# Nanobody variants against a Hyphomicrobiales Sel1 repeat protein

The nanobody covered a largely helical surface of a Sel1 repeat protein from Hyphomicrobiales, where aliphatic and aromatic side chains lay among charged and polar ones. All structures and binding effects described here were computed, and none was measured.

Target sequence: MARFELLDPEMATAGSTSGSASGDILFEMGLRCASGRNGKIDLVSAHMYFNLADRNGAEDAAYHRQEVASQMTKSDVAKALRAARDWLTLH

Starting nanobody: EVQLVESGGGLVQPGRSLTLSCAASGFTVIINLMGWYRQAPGKQRELVAAIFDEDTLHWDSVKGRFTISRDNAKNSIYLQMNSLRPEDTALYYCAAFDFSQKPPYWGQGTQVTVSS

The two are predicted to dock like this:
Amino acid sequence: MARFELLDPEMATAGSTSGSASGDILFEMGLRCASGRNGKIDLVSAHMYFNLADRNGAEDAAYHRQEVASQMTKSDVAKALRAARDWLTLH
Amino acid sequence: EVQLVESGGGLVQPGRSLTLSCAASGFTVIINLMGWYRQAPGKQRELVAAIFDEDTLHWDSVKGRFTISRDNAKNSIYLQMNSLRPEDTALYYCAAFDFSQKPPYWGQGTQVTVSS
């Protein structure tokens, strides 16, 4: 794994390829939803969080977004894309 | 102008509890992503807990002992710290993340010292 929780988000290597602390937090939220660490797997939320993380410079987020999408129905993927889009337009 | 002000730190005995508060002011928009970080002497700053809207995230080192919460009416977040241990001794920082600005807004920190 080129990137997982071995890096302090603020003290990440200068010019880290992921870019931002907000991206790193959103990415971790996605990982937790995808793994079920909060009690159950939630791939719709994971996809949404990876989408938002990617937009905020988290380098591995696009890969993980596609990985969870491969486990989802088209309806669930559309739901996750709407959730990310709704968040971005409201904020 | 944007300010984050932490409070609630102090000296406590192991096994006791503290509640940290972070009051945010000067934001023109609601900041949906906020978190608590800590930095022990000689260590790198580490994320402890984060909150996005109503979704919370706690890092493994504090899972089950610390709880982040938010009160939007007071524009504040809190960190309830239970079962405190000496290794929790650190300067605790509040952070707010404005997606239009890349570095987070940081508070000045509040010291928590756990010692008998």

Residues are numbered sequentially along each chain, without an antibody numbering scheme. At the start, the binder's CDR1 met target S22, I25, W87 and H91. CDR2 lay across target L26, E28, M29, R32, Y49 and W87, while CDR3 reached from target A21 and S22 to N56 and W87. Each trial applied one or more swaps to the running best and was compared with it.

## Trial 1: L33I

The CDR1 swap L33I was inferior by the score. Binder L33 had rested against target S22 and I25, and the variant could not be placed reliably. Isoleucine is as large as leucine but branches closer to the backbone, so shape may have mattered here as well as hydrophobicity.

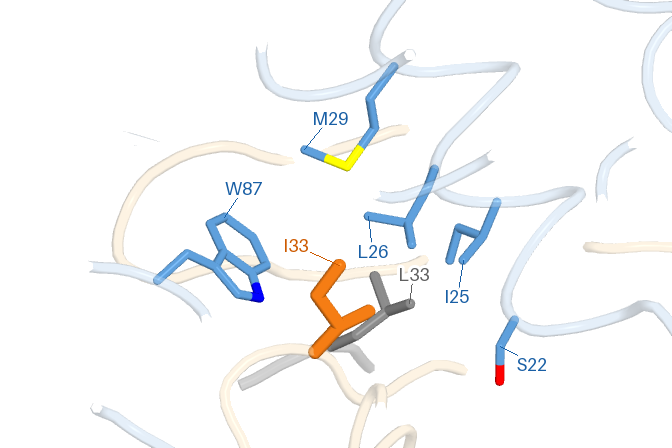
Binder swap L33I, with the old side chain in gray, the new one in orange, and target S22, I25, L26, M29 and W87 in blue. Here and below, any dashes link polar atoms that lie close in one sampled model; only those that persist from model to model count as bonds in the text.

## Trial 2: L33I, F99L, K102G

Combining L33I with F99L and K102G in CDR3 made binding less likely, by the model. Binder F99 had contacted target S22, L26, N56 and W87, whereas K102 only grazed target S20 and N56. The new contacts were uncertain. Since L33I had already lost alone, the result said little about the CDR3 swaps.

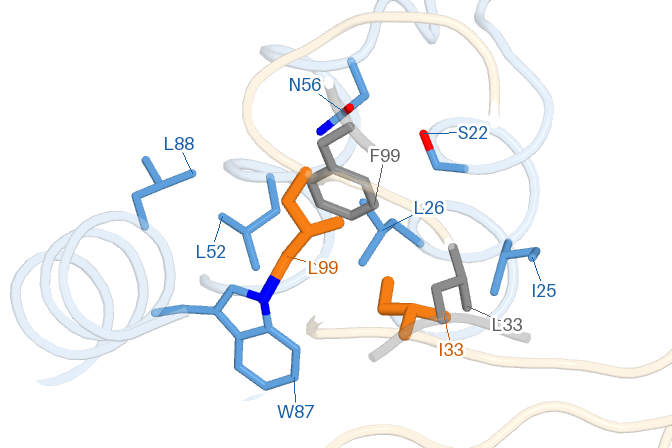
Binder swaps F99L and L33I near target S22, I25, L26, N56 and W87.

## Trial 3: L33F, W59M, F99M

The variant with L33F, W59M and F99M, one swap in each CDR, was inferior by the score. It put a bulky ring where binder L33 had met target S22 and I25. Flexible methionines replaced the rings of binder W59, beside target E28, and F99, beside target L26 and W87. No dependable structure emerged, and the effects could not be separated.

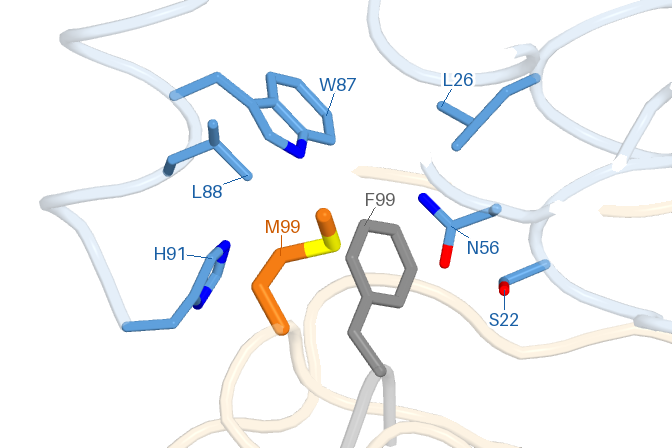
Binder swap F99M among target S22, L26, N56 and W87.

## Trial 4: L33G, D53E, F99Y

With L33G, D53E and F99Y, the nanobody was less likely to bind, by the model. Glycine removed the side chain facing target I25, glutamate lengthened a CDR2 residue that had brushed target W87, and tyrosine added a hydroxyl to the ring against target L26. Lost packing was a plausible cause, though the variant's position remained unclear.

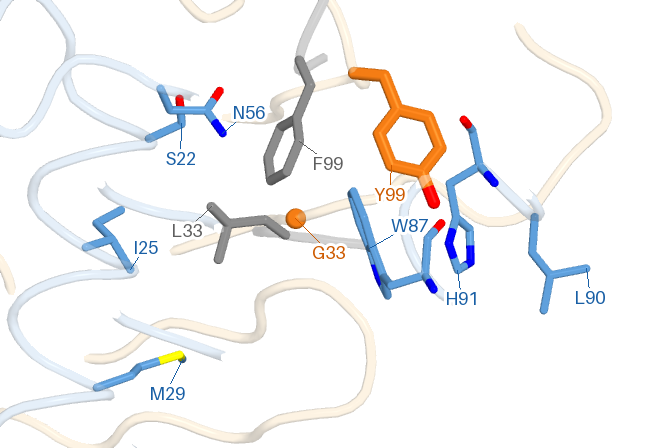
Binder swaps F99Y and L33G, laid onto the earlier pose, with target S22, I25, N56 and W87.

## Trial 5: L33M

On its own, L33M was inferior by the score, and its contacts could not be established. Methionine is hydrophobic but longer and more flexible than leucine. Two conservative replacements had now lost singly, suggesting that the surface at target S22 and I25 suited leucine's particular shape.

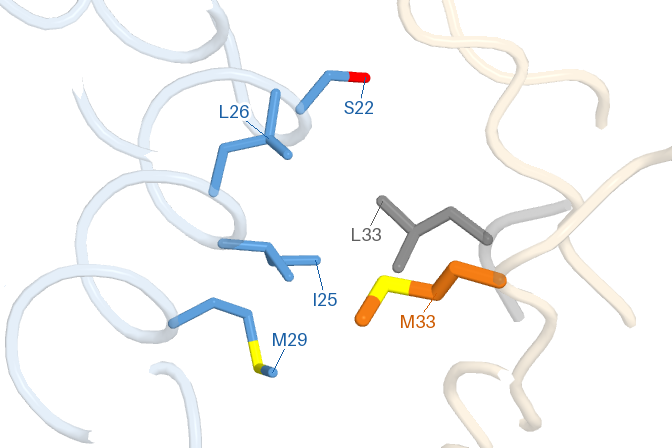
Binder swap L33M beside target S22, I25, L26 and M29.

## Trial 6: N32I, L33M, F97W

By the model, N32I, L33M and F97W together lowered the likelihood of binding. Binder N32 had touched target W87 and hydrogen-bonded to H91, a bond that an isoleucine side chain cannot make. Binder F97, in CDR3, had covered target A21, S22 and I25. With no trustworthy pose and the unfavorable L33M present, neither of the other swaps could be judged.

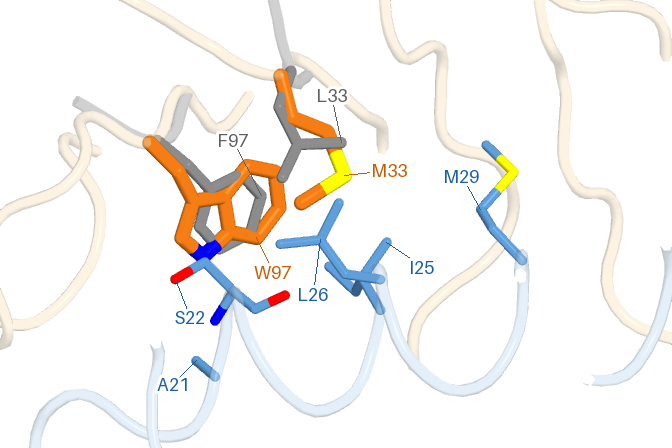
Binder swaps F97W and L33M with target A21, S22, I25 and M29.

## Trial 7: L33H, F97Y, K102S

The swaps L33H, F97Y and K102S proved inferior by the score, leaving the starting design as the running best. Binder L33 and F97 had shared target I25, and both replacements brought polar groups toward that nonpolar side chain. This may have been costly, but the modelled complex was too uncertain to show it.

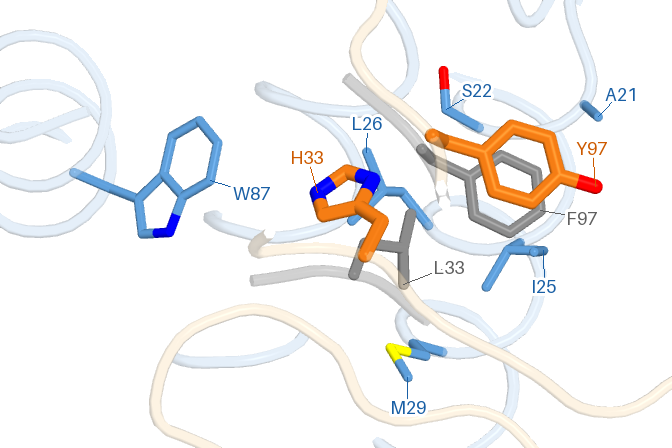
Binder swaps L33H and F97Y, overlaid on the earlier pose, near target A21, S22 and I25.

## Trial 8: I30S, D55S, H58Y

I30S in CDR1, with D55S and H58Y in CDR2, was superior by the score and became the running best. Binder S30 lightly touched target W87, where I30 had made no lasting contact. Binder S55 kept the packing and hydrogen bond with target Y49 and also met M29. Binder Y58 only skimmed target R32, with which H58 had formed a backbone hydrogen bond.

The whole pose shifted. Binder I31 gained target W87, F52 gained a backbone hydrogen bond to target Y49, and L57 traded target M29 for I25. Binder W59 left target E28, and framework D60 lost its salt bridge to target R32. The gain may have come from this repositioning, and no single swap could be credited.

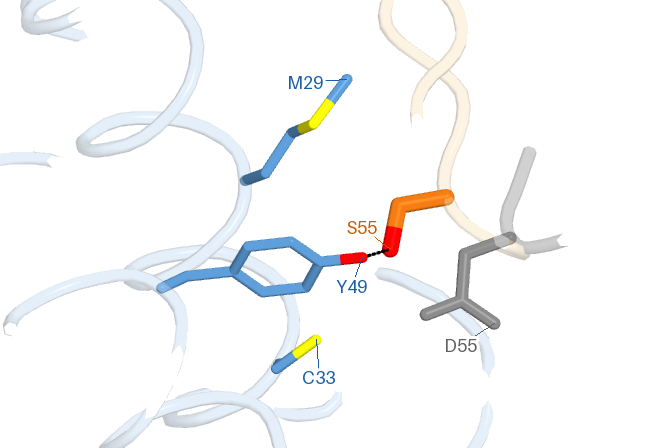
Binder swap D55S beside target M29, C33 and Y49.

## Trial 9: L57D, F97L, F99T

Introducing L57D, F97L and F99T made binding far less likely, by the model. In the running best, binder L57 in CDR2 lay against target F4, I25, E28 and R32. Aspartate would have put a negative charge near both nonpolar residues and the acidic E28. The other swaps removed rings from target I25 and L26. Any of these could have hurt, and no credible pose distinguished them.

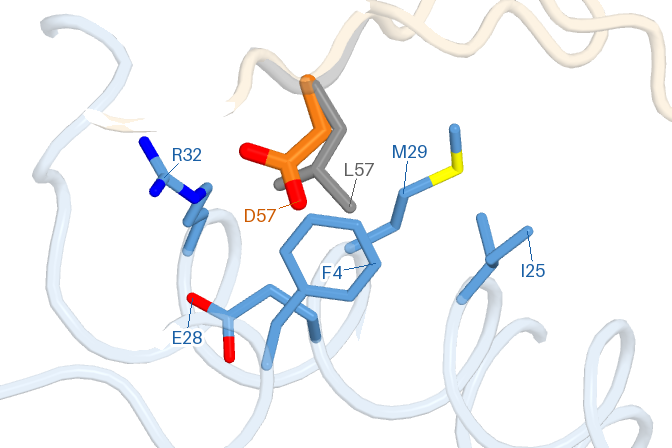
Binder swap L57D, placed on the earlier pose, among target F4, I25, E28 and R32.

## Trial 10: L57A, W59A, F97Y

The combination of L57A, W59A and F97Y was far inferior by the score. The alanines cut back binder L57, which had covered target I25 and its neighbors, and W59, which by then lay on target E5 and L7. Lost hydrophobic contact in CDR2 was a likely contributor, although the new arrangement was unresolved and F97Y may have shared the blame.

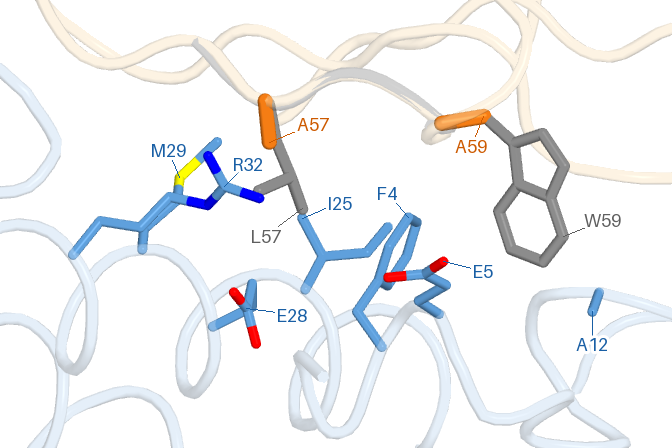
Binder swaps L57A and W59A, laid onto the earlier pose, with target F4, E5, I25 and E28.

## Trial 11: P104K

The single CDR3 swap P104K left the nanobody less likely to bind, by the model. Binder P104 had no persistent contact with the target and the lysine could not be located with confidence, so contacts did not explain the result. Proline's rigidity may have helped to shape the loop.

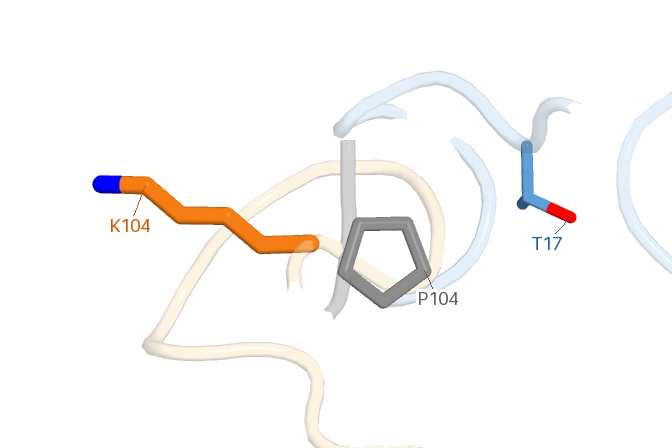
Binder swap P104K, overlaid on the earlier pose, with target T17.

## Trial 12: S30D, L33H, F97Q

By the score, the variant carrying S30D, L33H and F97Q was greatly inferior. Binder S30 had only grazed target W87, but L33 and F97 both sat on target S22 and I25. Making both polar probably spoiled the cover over I25, an inference from the old contacts because the new ones were unreliable.

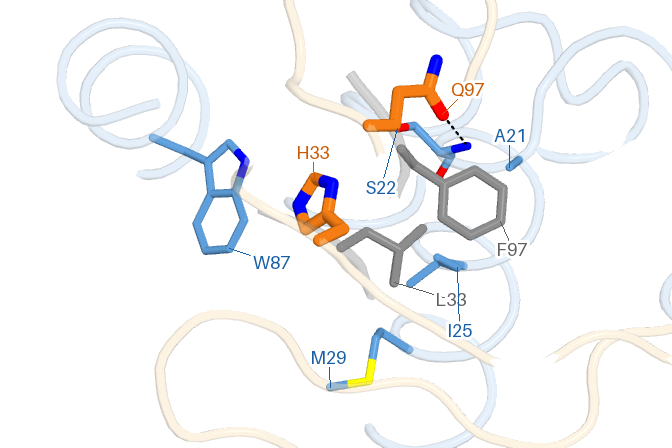
Binder swaps L33H and F97Q near target A21, S22, I25 and M29.

## Trial 13: A50Y, F52Y, Y58K

The CDR2 swaps A50Y, F52Y and Y58K made binding much less likely, by the model. Binder A50 had just reached target I25 and M29, and Y58 had brushed target R32. Binder F52 had nestled among target L26, M29, Y49, L52 and W87. A large ring at position 50 could have crowded the interface, and a hydroxyl at 52 could have been buried without a partner. No firm pose supported either reading.

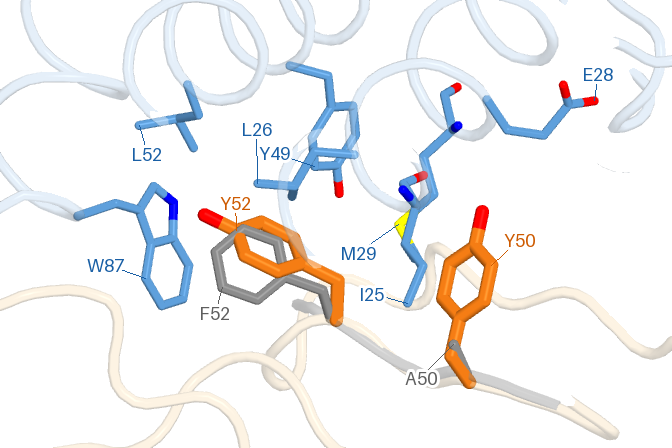
Binder swaps F52Y and A50Y, set on the earlier pose, among target I25, L26, M29, Y49 and W87.

## Trial 14: F97W, F99L, Q101R

The CDR3 swaps F97W, F99L and Q101R made binding more likely, by the model, and all were carried forward. Binder W97 kept the contacts of F97 with target S22 and I25, using a broader ring. Where F99 had pressed on target L26, L99 made only light contact with target L26, N56, W87 and L88. Neither Q101 nor R101 engaged the target steadily.

These contacts did not clearly explain the gain. F97W and F99L had each appeared in a losing trial, but alongside a position 33 swap that also lost alone.

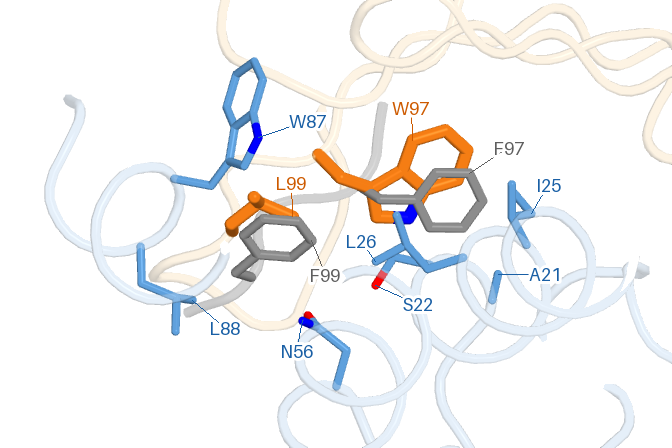
Binder swaps F97W and F99L with target S22, I25, L26, N56 and W87.

## Trial 15: S55D

Returning to the starting aspartate with S55D was far superior by the score and gave a new running best. Binder S55 had touched target M29 and Y49. D55 kept the packing and hydrogen bond with Y49 and formed a salt bridge with target R37, which neutral serine could not do.

Elsewhere, binder T56 and S100 gained backbone hydrogen bonds to target R32 and N56, respectively, and R101 settled against target G57. Binder I31 left target W87, and F52 lost its backbone bond to target Y49. The charge pair plausibly drove the gain. D55 had lacked it in the starting design, so its value seemed to depend on the surrounding swaps and pose.

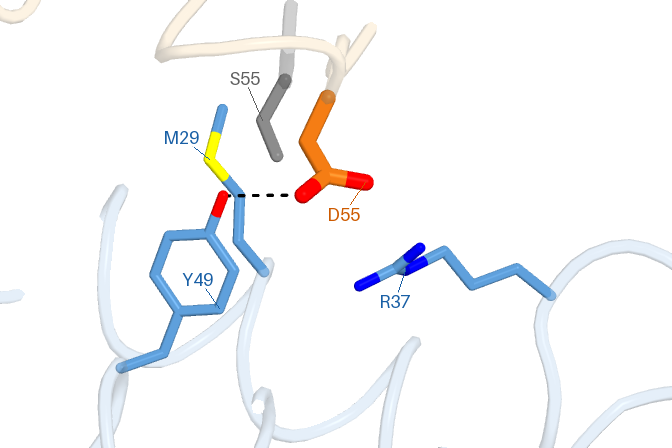
Binder swap S55D beside target M29, R37 and Y49.

## Trial 16: A50I, I51F, D53Y

With A50I, I51F and D53Y, binding was far less likely, by the model. Binder A50 now rested on target I25, I51 skimmed target M29, and D53 lay against target W87. Every swap added bulk to this closely fitted stretch of CDR2, so crowding was a reasonable guess, although the variant's geometry stayed in doubt.

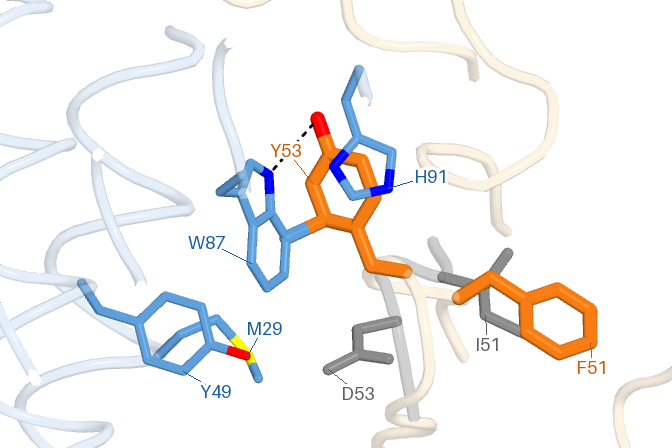
Binder swaps D53Y and I51F near target M29, Y49, W87 and H91.

## Trial 17: F52V

F52V alone was far inferior by the score. Binder F52 had filled the space among target L26, M29, Y49, L52 and W87. The variant had no reliable placement, but a short, branched valine probably could not span these hydrophobic side chains as the ring had.

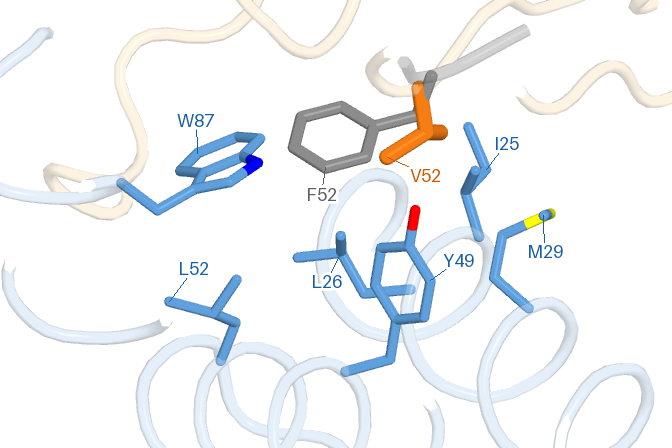
Binder swap F52V among target L26, M29, Y49, L52 and W87.

## The overall best design

The design from trial 15 was the best overall. It was far superior to the start by the score, with a confidently predicted interface. It differed from the start by I30S, H58Y, F97W, F99L and Q101R.

Final nanobody: EVQLVESGGGLVQPGRSLTLSCAASGFTVSINLMGWYRQAPGKQRELVAAIFDEDTLYWDSVKGRFTISRDNAKNSIYLQMNSLRPEDTALYYCAAWDLSRKPPYWGQGTQVTVSS

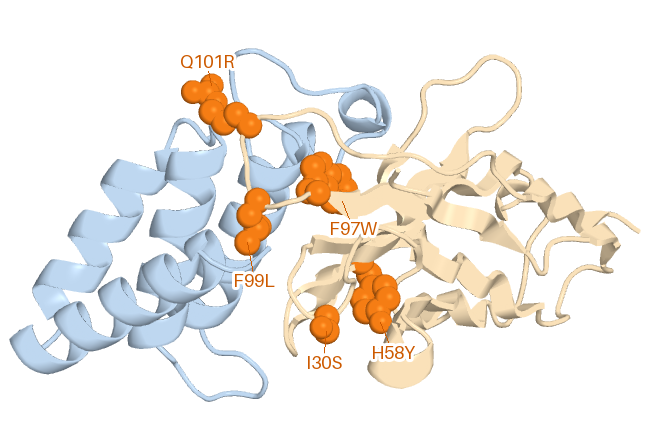
The final complex, with the target in pale blue, the binder in pale orange, and side chains that differ from the start as orange spheres.

## What this target wants from a binder

The predictions favored a hydrophobic center with polar contacts around it. Single swaps gave the clearest evidence: phenylalanine at binder position 52 among target L26, M29, Y49, L52 and W87; leucine at 33 against target S22 and I25; and aspartate at 55, paired with target R37 and hydrogen-bonded to Y49. Proline was also preferred to lysine at binder position 104, despite making no steady contact.

Combined swaps gave weaker support for a large aromatic side chain at binder position 97 and leucine at 57, both on target I25, and for tryptophan at 59, which ended against target L7 and P9. Position 99 accepted leucine alongside W97 and R101. Backbone hydrogen bonds joined binder T56 and S100 to target R32 and N56.

The predictions disfavored replacing binder L33, even conservatively, shrinking F52, or giving up the charge of D55 in the final setting. Less certainly, they argued against added bulk at binder positions 50, 51 and 53, and against small or polar side chains at 57 and 97.